Designing a minibinder against RimM

The target is the ribosome maturation factor RimM, or possibly one domain of it, from an unclassified Candidatus Rokubacteria organism.

Target sequence: MNDRLVVIGEIARPHGLRGEMRVTPLTDHPERFERVTDCVLWDQARDTRERCRVTGARRQGAAVLLSLAGCETVEAASALVGRLVALPEAEALPLTPGRFYPWQLEGCRVLTDDGREVGRVTRIERSAAQDLWVVGDGARELLIPAVAEIVLEVDLAGGRVVIRPPDGLLDL

Starting binder, 75 residues: QRKFSLAELRREMVPAIRRAGMSSRAAAERWADYWAPIFRDLVRAIQRRPDMSPEQVRSLMDGFARTIVEAHRRQ

Co-folded model of the target and the binder:
């Protein structure tokens, strides 16, 4: 549970008098703060970790205004400034069905359904219709549409993705 | 650099799907509606590199059409 943390933000300062905090997002997907119900506050210098229940999150410009259970005064919020806001890796949620955070996929081996090694996922390119998974083998990059007809299996624990590529896709 | 509209891609995907083995026009049209925006986004992402020729786009589309027919048959 607590072996690896995914940092999604840093507490920058108190907001208001009732314990709300301004958080600087450290994730490509700050909209996910609004769906987070639990987080870990991480003091990286001391490696102390405290699990907290999220009672509210809202965006304000480029920042997130975060509320935590038991953090209801400016003094309590001030004590948390500088802490990292993180999620245990096992508790990170997909953004939508068939979509993943980049760190979930980064480094996964990509193989065809007949066992041909294609490369490793290096990043995700977001687009209007679907995500494109970028797969590299050190020489080139390939773009794999993240749809069920092409991506047959995702084994995050094993670090493996199986695809059935349309003819010509791997030759681009 | 040529951009392909969704309408152009859908118009070309239906016959490509049928040539790949899907006899039902109605089924080919439903699959084309689903896949055309996916294919469009892929082609546009590739365009950040040297352009694909229209022949290369058609060849890739035929490969996708075969994948589409195989997916249909597995249902």
């Amino acid at each position: 549970m607590n072996d690896r943390l995914v940092v999604i933000g840093e507490i920058a300062r108190p907001h208001g008098l009732r314990g709300e905090m301004r958080v600087t997002p450290l994730t490509d997907h700050p909209e996910r703060f609004e769906r987070v119900t639990d987080c870990v506050l991480w003091d990286q210098a001391r490696d102390t970790r405290e699990r907290c229940r999220v009672t509210g999150a809202r965006r304000q410009g480029a920042a997130v205004l975060l509320s935590l259970a038991g953090c209801e005064t400016v003094e309590a919020a001030s004590a948390l400034v500088g802490r990292l806001v993180a999620l245990p890796e096992a508790e990170a949620l997909p953004l939508t069905p068939g979509r993943f955070y980049p760190w979930q996929l980064e480094g996964c081996r990509v193989l065809t359904d007949d066992g041909r090694e294609v490369g490793r996922v290096t990043r995700i390119e977001r687009s209007a219709a679907q995500d494109l998974w970028v797969v590299g083998d050190g020489a080139r990059e390939l773009l794999i549409p993240a749809v069920a007809e092409i991506v047959l299996e995702v084994d995050l624990a094993g670090g493996r993705v199986v695809i059935r590529p349309p003819d010509g896709l791997l030759d681009l | 650099q040529r951009k392909f509209s969704l309408a152009e891609l859908r118009r070309e995907m239906v016959p490509a799907i049928r040539r790949a083995g899907m006899s039902s026009r109605a089924a080919a049209e439903r699959w084309a509606d689903y896949w055309a925006p996916i294919f469009r986004d892929l082609v546009r992402a590739i365009q950040r590199r040297p352009d694909m020729s229209p022949e290369q786009v058609r060849s890739l589309m035929d490969g996708f059409a075969r994948t589409i027919v195989e997916a249909h048959r597995r249902q």

The binder meets the target with its second and third helices. From helix 2, Trp35, Ile38, Leu42 and Ile46 cover a largely nonpolar stretch running from the target's Val147 and Ile150, past Pro145 and Leu143, to Leu172. Binder Asp41 hydrogen-bonds to target Ser127, and binder Arg48 pairs with target Glu125. Helix 3 lies along the target loop from Arg164 to Leu172.

All structures and binding outcomes here are computed, and none has been measured. Each mutant is made from the current lead, initially the starting design, and compared with it. Edits always refer to the binder.

Mutant 1 is P37R+I46V+R49M+M52A. Ile46 rests on target Leu172, while Pro37, Arg49 and Met52 only graze target Ala129, Glu141 and Leu172, respectively. Would it outcompete the current lead? Prediction: plausibly not; they look evenly matched, and the edits are dropped. Val46 still reaches Leu172, Arg37 meets Ala129 and Met49 meets target Leu143. Ala52 loses touch, and binder Leu60 and Phe64 each give up a target leucine, so gains and losses may cancel.

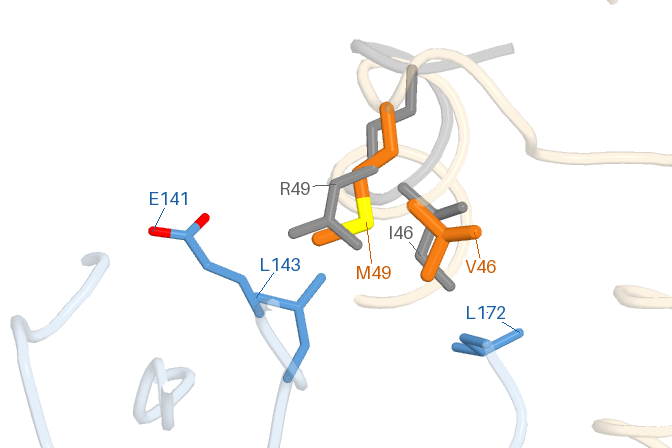
I46V and R49M near target Glu141, Leu143 and Leu172, with old side chains gray, new ones orange and target residues blue. Here and below, any dashes link polar atoms that lie close in one sampled model; the text counts only contacts that most of the models share.

Mutant 2 is L42V. Leu42 sits against target Leu132, Leu143 and Leu169. If the current lead acquires this edit, which way does binding move? Prediction: probably nowhere, so Leu42 stays. The shorter valine leaves those leucines for target Pro145, suggesting that this patch offers a nonpolar side chain more than one resting place.

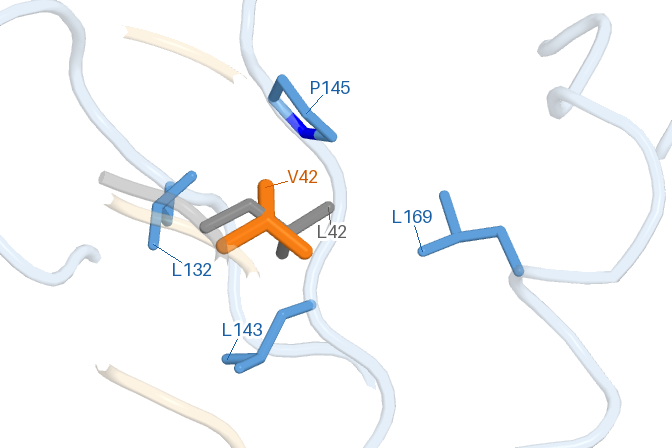
L42V with target Leu132, Leu143, Pro145 and Leu169.

Mutant 3 is R66I. In helix 3, Arg66 forms a salt bridge with target Asp167. Is the mutant better, worse or the same? Prediction: the same, and Arg66 remains. Ile66 has no lasting target contact. The bridge seems to add little, as is common when water competes for both charges.

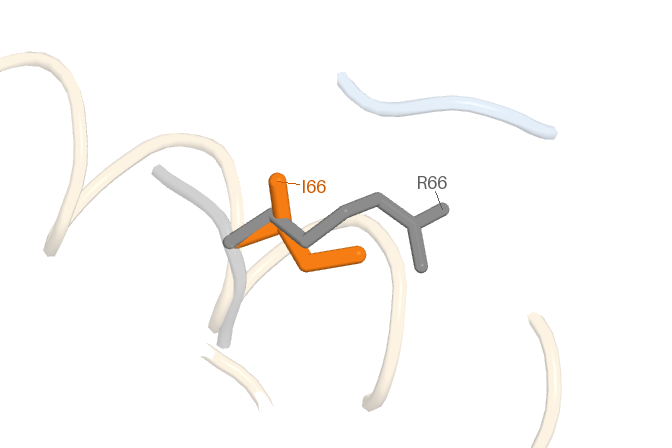
R66I, with the old binder superimposed on the new pose and no target residue near enough to draw.

Mutant 4 is W35K. Trp35 lies against target Val147, Glu149 and Ile150. Does the binder bind better with this edit? Prediction: no, worse, and Trp35 is kept. The model cannot place the mutant reliably. Lysine could in principle pair with Glu149, but its thin, charged side chain probably cannot replace a broad ring over the nonpolar residues.

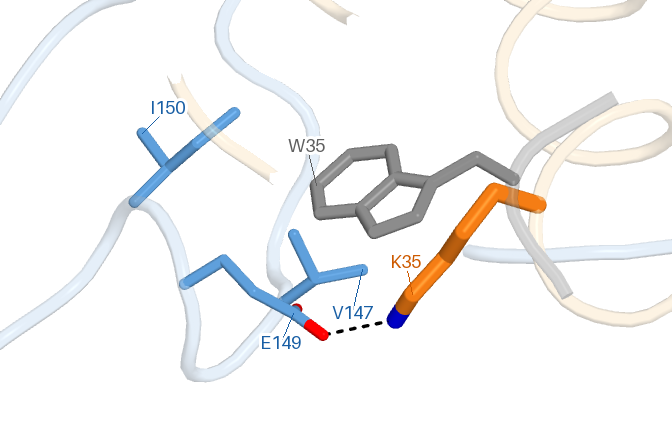
W35K with target Val147, Glu149 and Ile150.

Mutant 5 is W35N+F64Y. It changes the same tryptophan along with Phe64, which contacts target Pro166 and Leu169 from helix 3. What is the expected outcome? Prediction: binding is likely greatly impaired, and both edits are discarded. No dependable pose emerges. Asparagine removes the ring at 35 and tyrosine brings a hydroxyl into nonpolar surroundings; either could be costly.

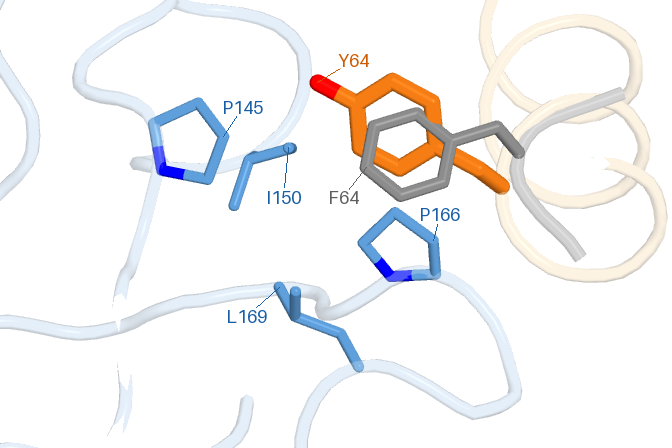
F64Y superimposed on the earlier design's pose, with target Pro145, Ile150, Pro166 and Leu169.

Mutant 6 is I38V. Ile38, in helix 2, touches target Gln130 and Pro145. Is binding better afterward, or not? Prediction: not better, about unchanged, so Ile38 stays. Valine keeps Pro145 and trades Gln130 for Val147, while binder Asp41 gains a hydrogen bond to the backbone of target Ala128. Either branched nonpolar residue appears adequate.

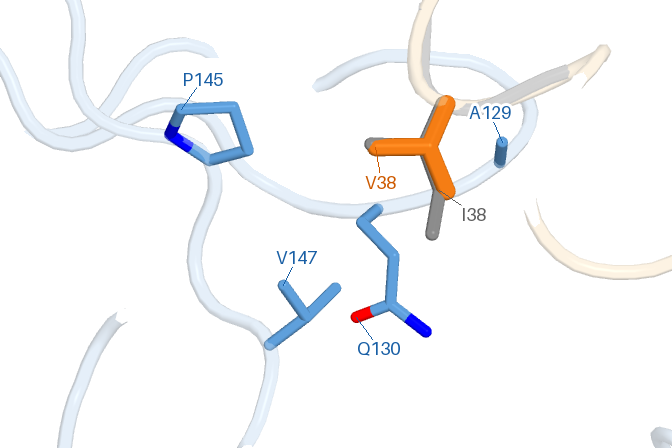
I38V with target Ala129, Gln130, Pro145 and Val147, the old binder superimposed on the new pose.

Mutant 7 is M52F+T67H. Met52, in a loop, brushes target Leu172, and Thr67, in helix 3, rests on target Pro166. Would it outcompete the current lead? Prediction: yes, plausibly by a wide margin, and it becomes the current lead. His67 hydrogen-bonds to the backbones of target Glu149 and Arg164 and lies against both residues and Pro166. Phe52 has no consistent contact. A histidine ring linking two target loops is an attractive explanation, though neither edit is tested alone.

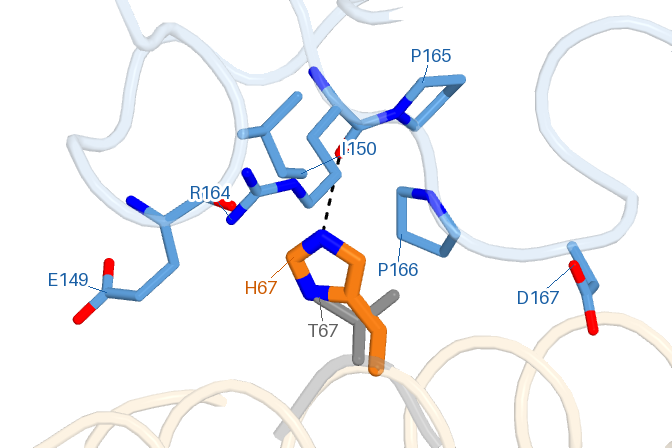
T67H with target Glu149, Ile150 and Arg164 through Asp167.

Mutant 8 is A45F+F64S. Ala45, in helix 2, just reaches target Glu125, Leu132 and Leu143; Phe64 now covers target Ile150, Pro166 and Leu169. Which way would these edits move binding? Prediction: downward, most likely, so neither is adopted. Phe45 settles on Leu143, but Ser64 only skims Pro166, and binder Trp35 loses target Val147 and Glu149. Removing the ring at 64 may leave a hollow, or the added bulk at 45 may shift the helix.

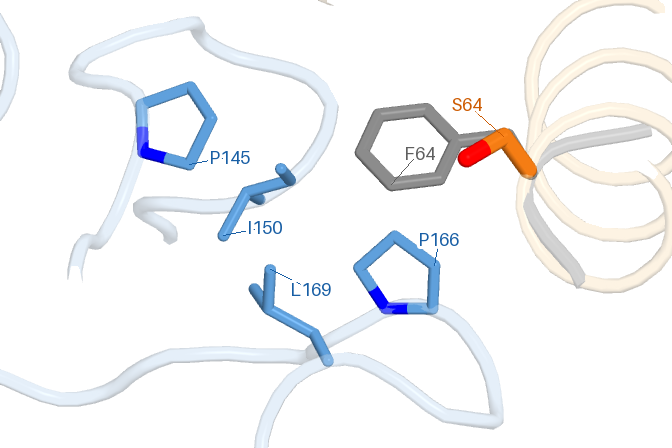
F64S with target Pro145, Ile150, Pro166 and Leu169.

Mutant 9 is Y34L. In the current lead, helix 2's Tyr34 leans on target Glu149 and hydrogen-bonds to it. Is the mutant better, worse or the same? Prediction: the same, and Tyr34 is retained. Leu34 makes no regular contact, so the tyrosine's hydrogen bond appears dispensable.

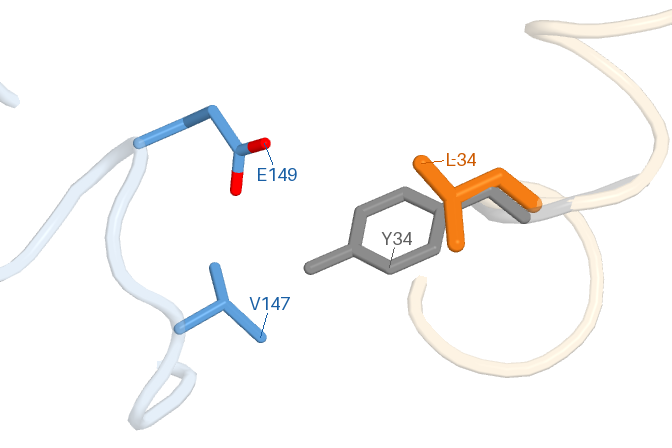
Y34L with target Val147 and Glu149.

Mutant 10 is A45S+L60F. Ala45 lightly touches target Glu125, Leu132 and Leu143, and Leu60, in helix 3, sits on target Gly168, Leu169 and Leu172. Does the binder bind better with this pair? Prediction: no, far worse; the current lead stands. Ser45 hydrogen-bonds to Glu125 and Phe60 keeps the leucine's partners, so the contacts do not explain the drop. Crowding at 60 or polarity at 45 is possible.

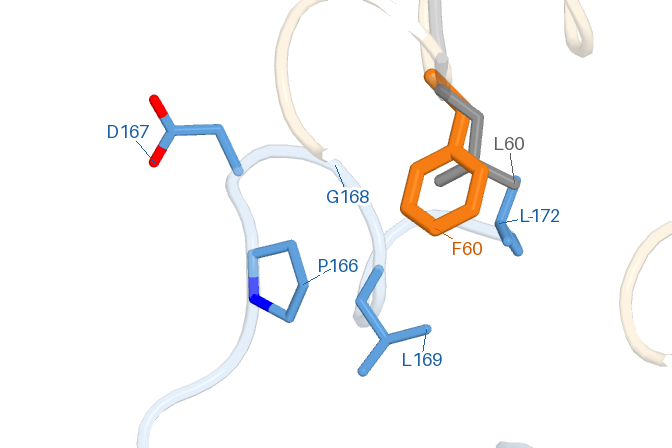
L60F with target Pro166 through Leu169 and Leu172, the old binder superimposed on the new pose.

Mutant 11 is L42I+A45D+L60R+R66K. Leu42 contacts target Leu143 and Leu169, Ala45 is near target Glu125, Leu60 lies on the loop around target Leu169, and Arg66 pairs with target Asp167. What outcome is expected? Prediction: binding is likely severely impaired, and the set is rejected. The binder's placement becomes uncertain. An aspartate beside Glu125 and an arginine among leucines are the natural suspects, although neither is isolated.

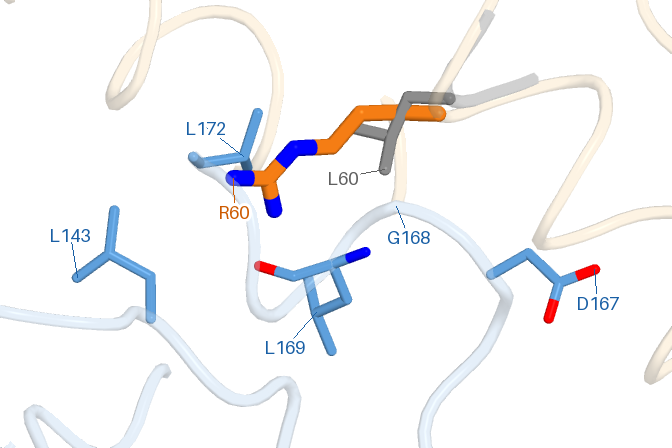
L60R superimposed on the earlier design's pose, with target Leu143, Asp167, Gly168, Leu169 and Leu172.

Mutant 12 is W35F. Trp35 still contacts target Val147, Glu149 and Ile150. Is binding better after this edit, or not? Prediction: better, yes, and this is now the current lead. Phe35 keeps Val147 and Glu149 but not Ile150. Binder Ala71 gains Glu149, while binder Phe64 loses target Leu169. Given the lysine and asparagine mutants, the site seems to prefer a nonpolar ring, and the smaller one may let the helices seat more comfortably.

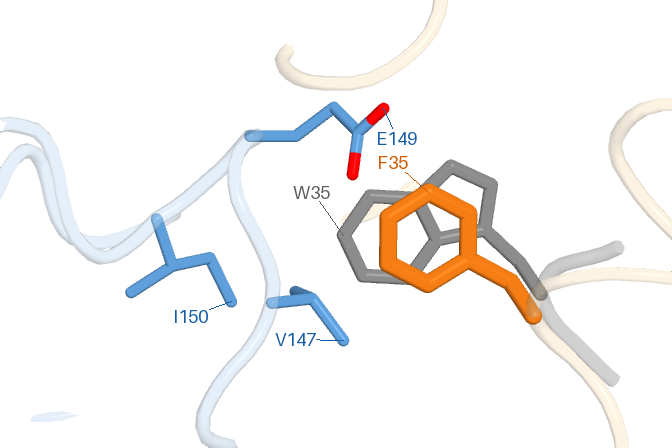
W35F with target Val147, Glu149 and Ile150.

Mutant 13 is R49L+Q56E+H67R+R74K. Arg49 hydrogen-bonds to the backbones of target Glu141 and Leu172, and Gln56 grazes Leu172. His67 bonds to the backbones of target Glu149 and Arg164, and Arg74 lies against Arg164. Would it outcompete the current lead? Prediction: no, plausibly it would lose badly, so nothing is carried forward. The model finds no trustworthy arrangement. Replacing the compact histidine with a long positive side chain beside Arg164 could be responsible, as could losing Arg49's bonds.

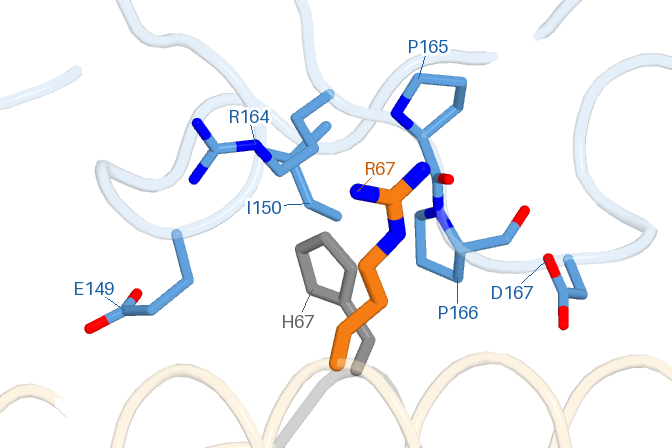
H67R superimposed on the earlier design's pose, with target Glu149, Ile150 and Arg164 through Asp167.

Mutant 14 is R66Q+H67Q. Arg66 pairs with target Asp167, and His67 links target Glu149 and Arg164 while resting on Pro166. Which way would binding move? Prediction: most likely sharply downward, and both edits are dropped. Gln66 loses contact. Gln67 keeps the backbone hydrogen bonds but no longer packs against Glu149, and binder Tyr34 and Ile38 lose target Glu149 and Pro145, respectively. Since R66I was neutral in an earlier design, suspicion falls on position 67, where the ring may matter beyond its hydrogen bonds.

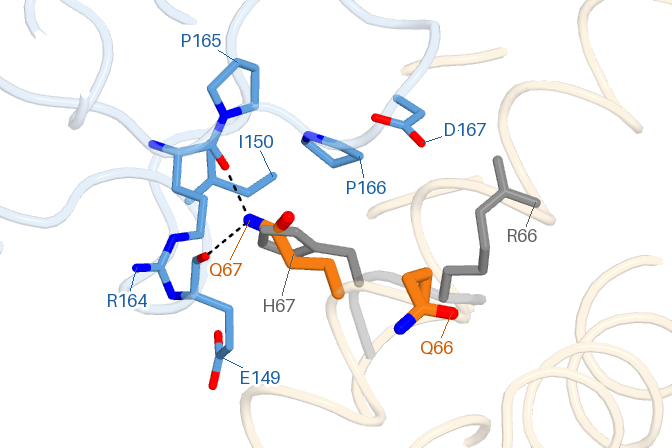
R66Q and H67Q with target Glu149, Ile150 and Arg164 through Asp167.

Mutant 15 is I38Y+L42M+I46F+G63R. Ile38 touches target Gln130, Pro145 and Val147; Leu42 touches Leu143 and Leu169; and Ile46 touches Leu172. Gly63, in helix 3, just meets target Pro166 and Asp167. Is the mutant better, worse or the same? Prediction: much worse, leaving the current lead in place. No reliable complex is modelled. The edits together add considerable bulk, which may hold the helices off the target.

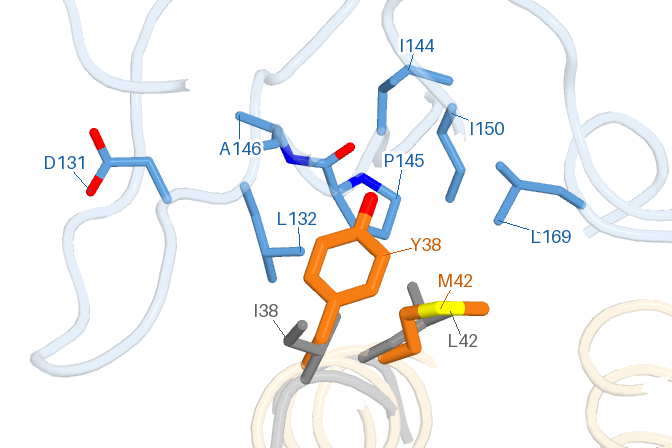
I38Y and L42M superimposed on the earlier design's pose, with target residues including Leu132, Pro145, Ile150 and Leu169.

Mutant 16 is S5T+S23P+Y34R+P50M. Ser5, Ser23 and Pro50 are loop residues without lasting target contacts, and Tyr34 hydrogen-bonds to target Glu149. Does the binder bind better with these edits? Prediction: yes, better, making this the current lead. Met50 reaches target Leu172, Arg34 only brushes Glu149, and Thr5 and Pro23 remain out of contact. Binder Arg49 exchanges its backbone hydrogen bonds for salt bridges with target Glu125 and Glu141, despite nearing target Arg123. The added nonpolar contact and charge pairing may both help, but no single edit can be credited.

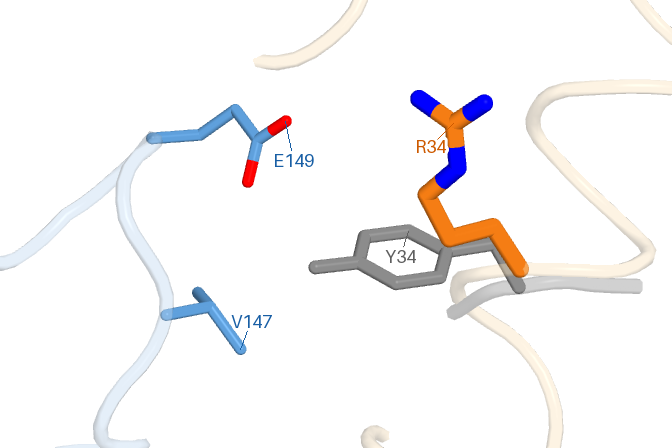
Y34R with target Val147 and Glu149.

Mutant 17 is R74I. At the end of helix 3, Arg74 lies against target Arg164, bringing like charges together. What is the expected outcome? Prediction: binding is likely impaired, so Arg74 stays. Ile74 makes no sustained contact, and binder Trp31 and Ile38 lose target Glu149 and Pro145, though other contacts form. Arginines can stack despite their charge, and that packing may outweigh the repulsion.

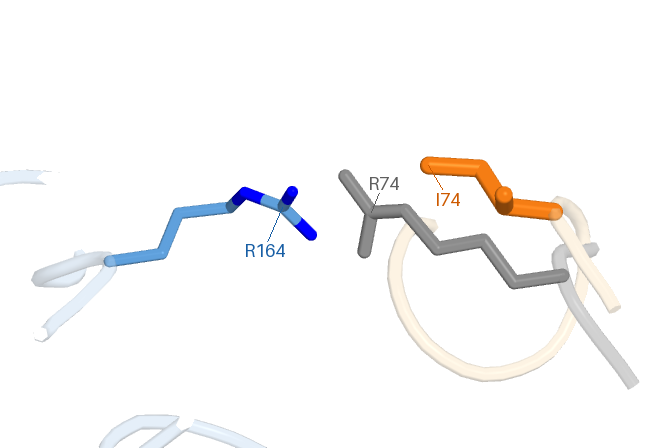
R74I with target Arg164.

The best design overall is mutant 16, which carries S5T+S23P+Y34R+W35F+P50M+M52F+T67H. It is predicted to bind far better than the start, with a confidently modelled interface.

Final sequence: QRKFTLAELRREMVPAIRRAGMPSRAAAERWADRFAPIFRDLVRAIQRRMDFSPEQVRSLMDGFARHIVEAHRRQ

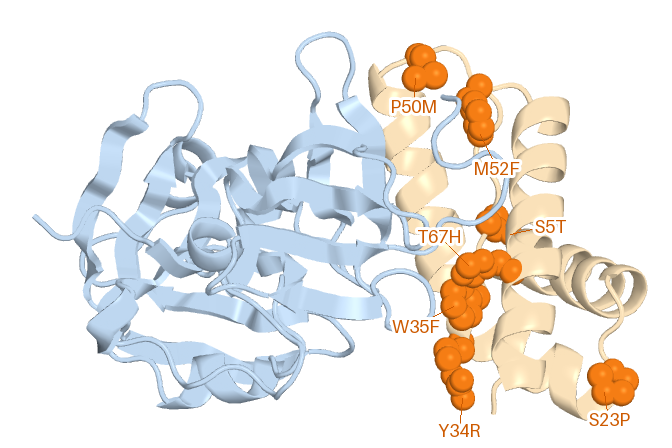
The final complex, with the target pale blue, the binder pale orange and side chains that differ from the start as orange spheres.

The predictions favor a close-fitting nonpolar core. Binder position 35 suits an aromatic ring over target Val147 and Glu149, with phenylalanine ahead of tryptophan. Positions 38, 42 and 46 suit modest aliphatic residues along target Pro145, Leu143 and Leu172, and valine is tolerated. The favored designs keep Ala45, Leu60 and Phe64, and the best brings Met50 and Phe52 against target Leu172, though these positions were changed only in combination.

Around that core, the predictions favor histidine at 67, bonding to the backbones of target Glu149 and Arg164, and arginine at 74. Binder Arg48 and Arg49 complement the target's acidic Glu125 and Glu141, and binder Asp41 bonds to target Ser127. The polar contacts at 34 and 66 appear optional. The predictions argue against lysine at 35 and, less directly, against other charged or small polar residues in the core, several bulky additions at once, and replacing His67 even with a residue that keeps its hydrogen bonds.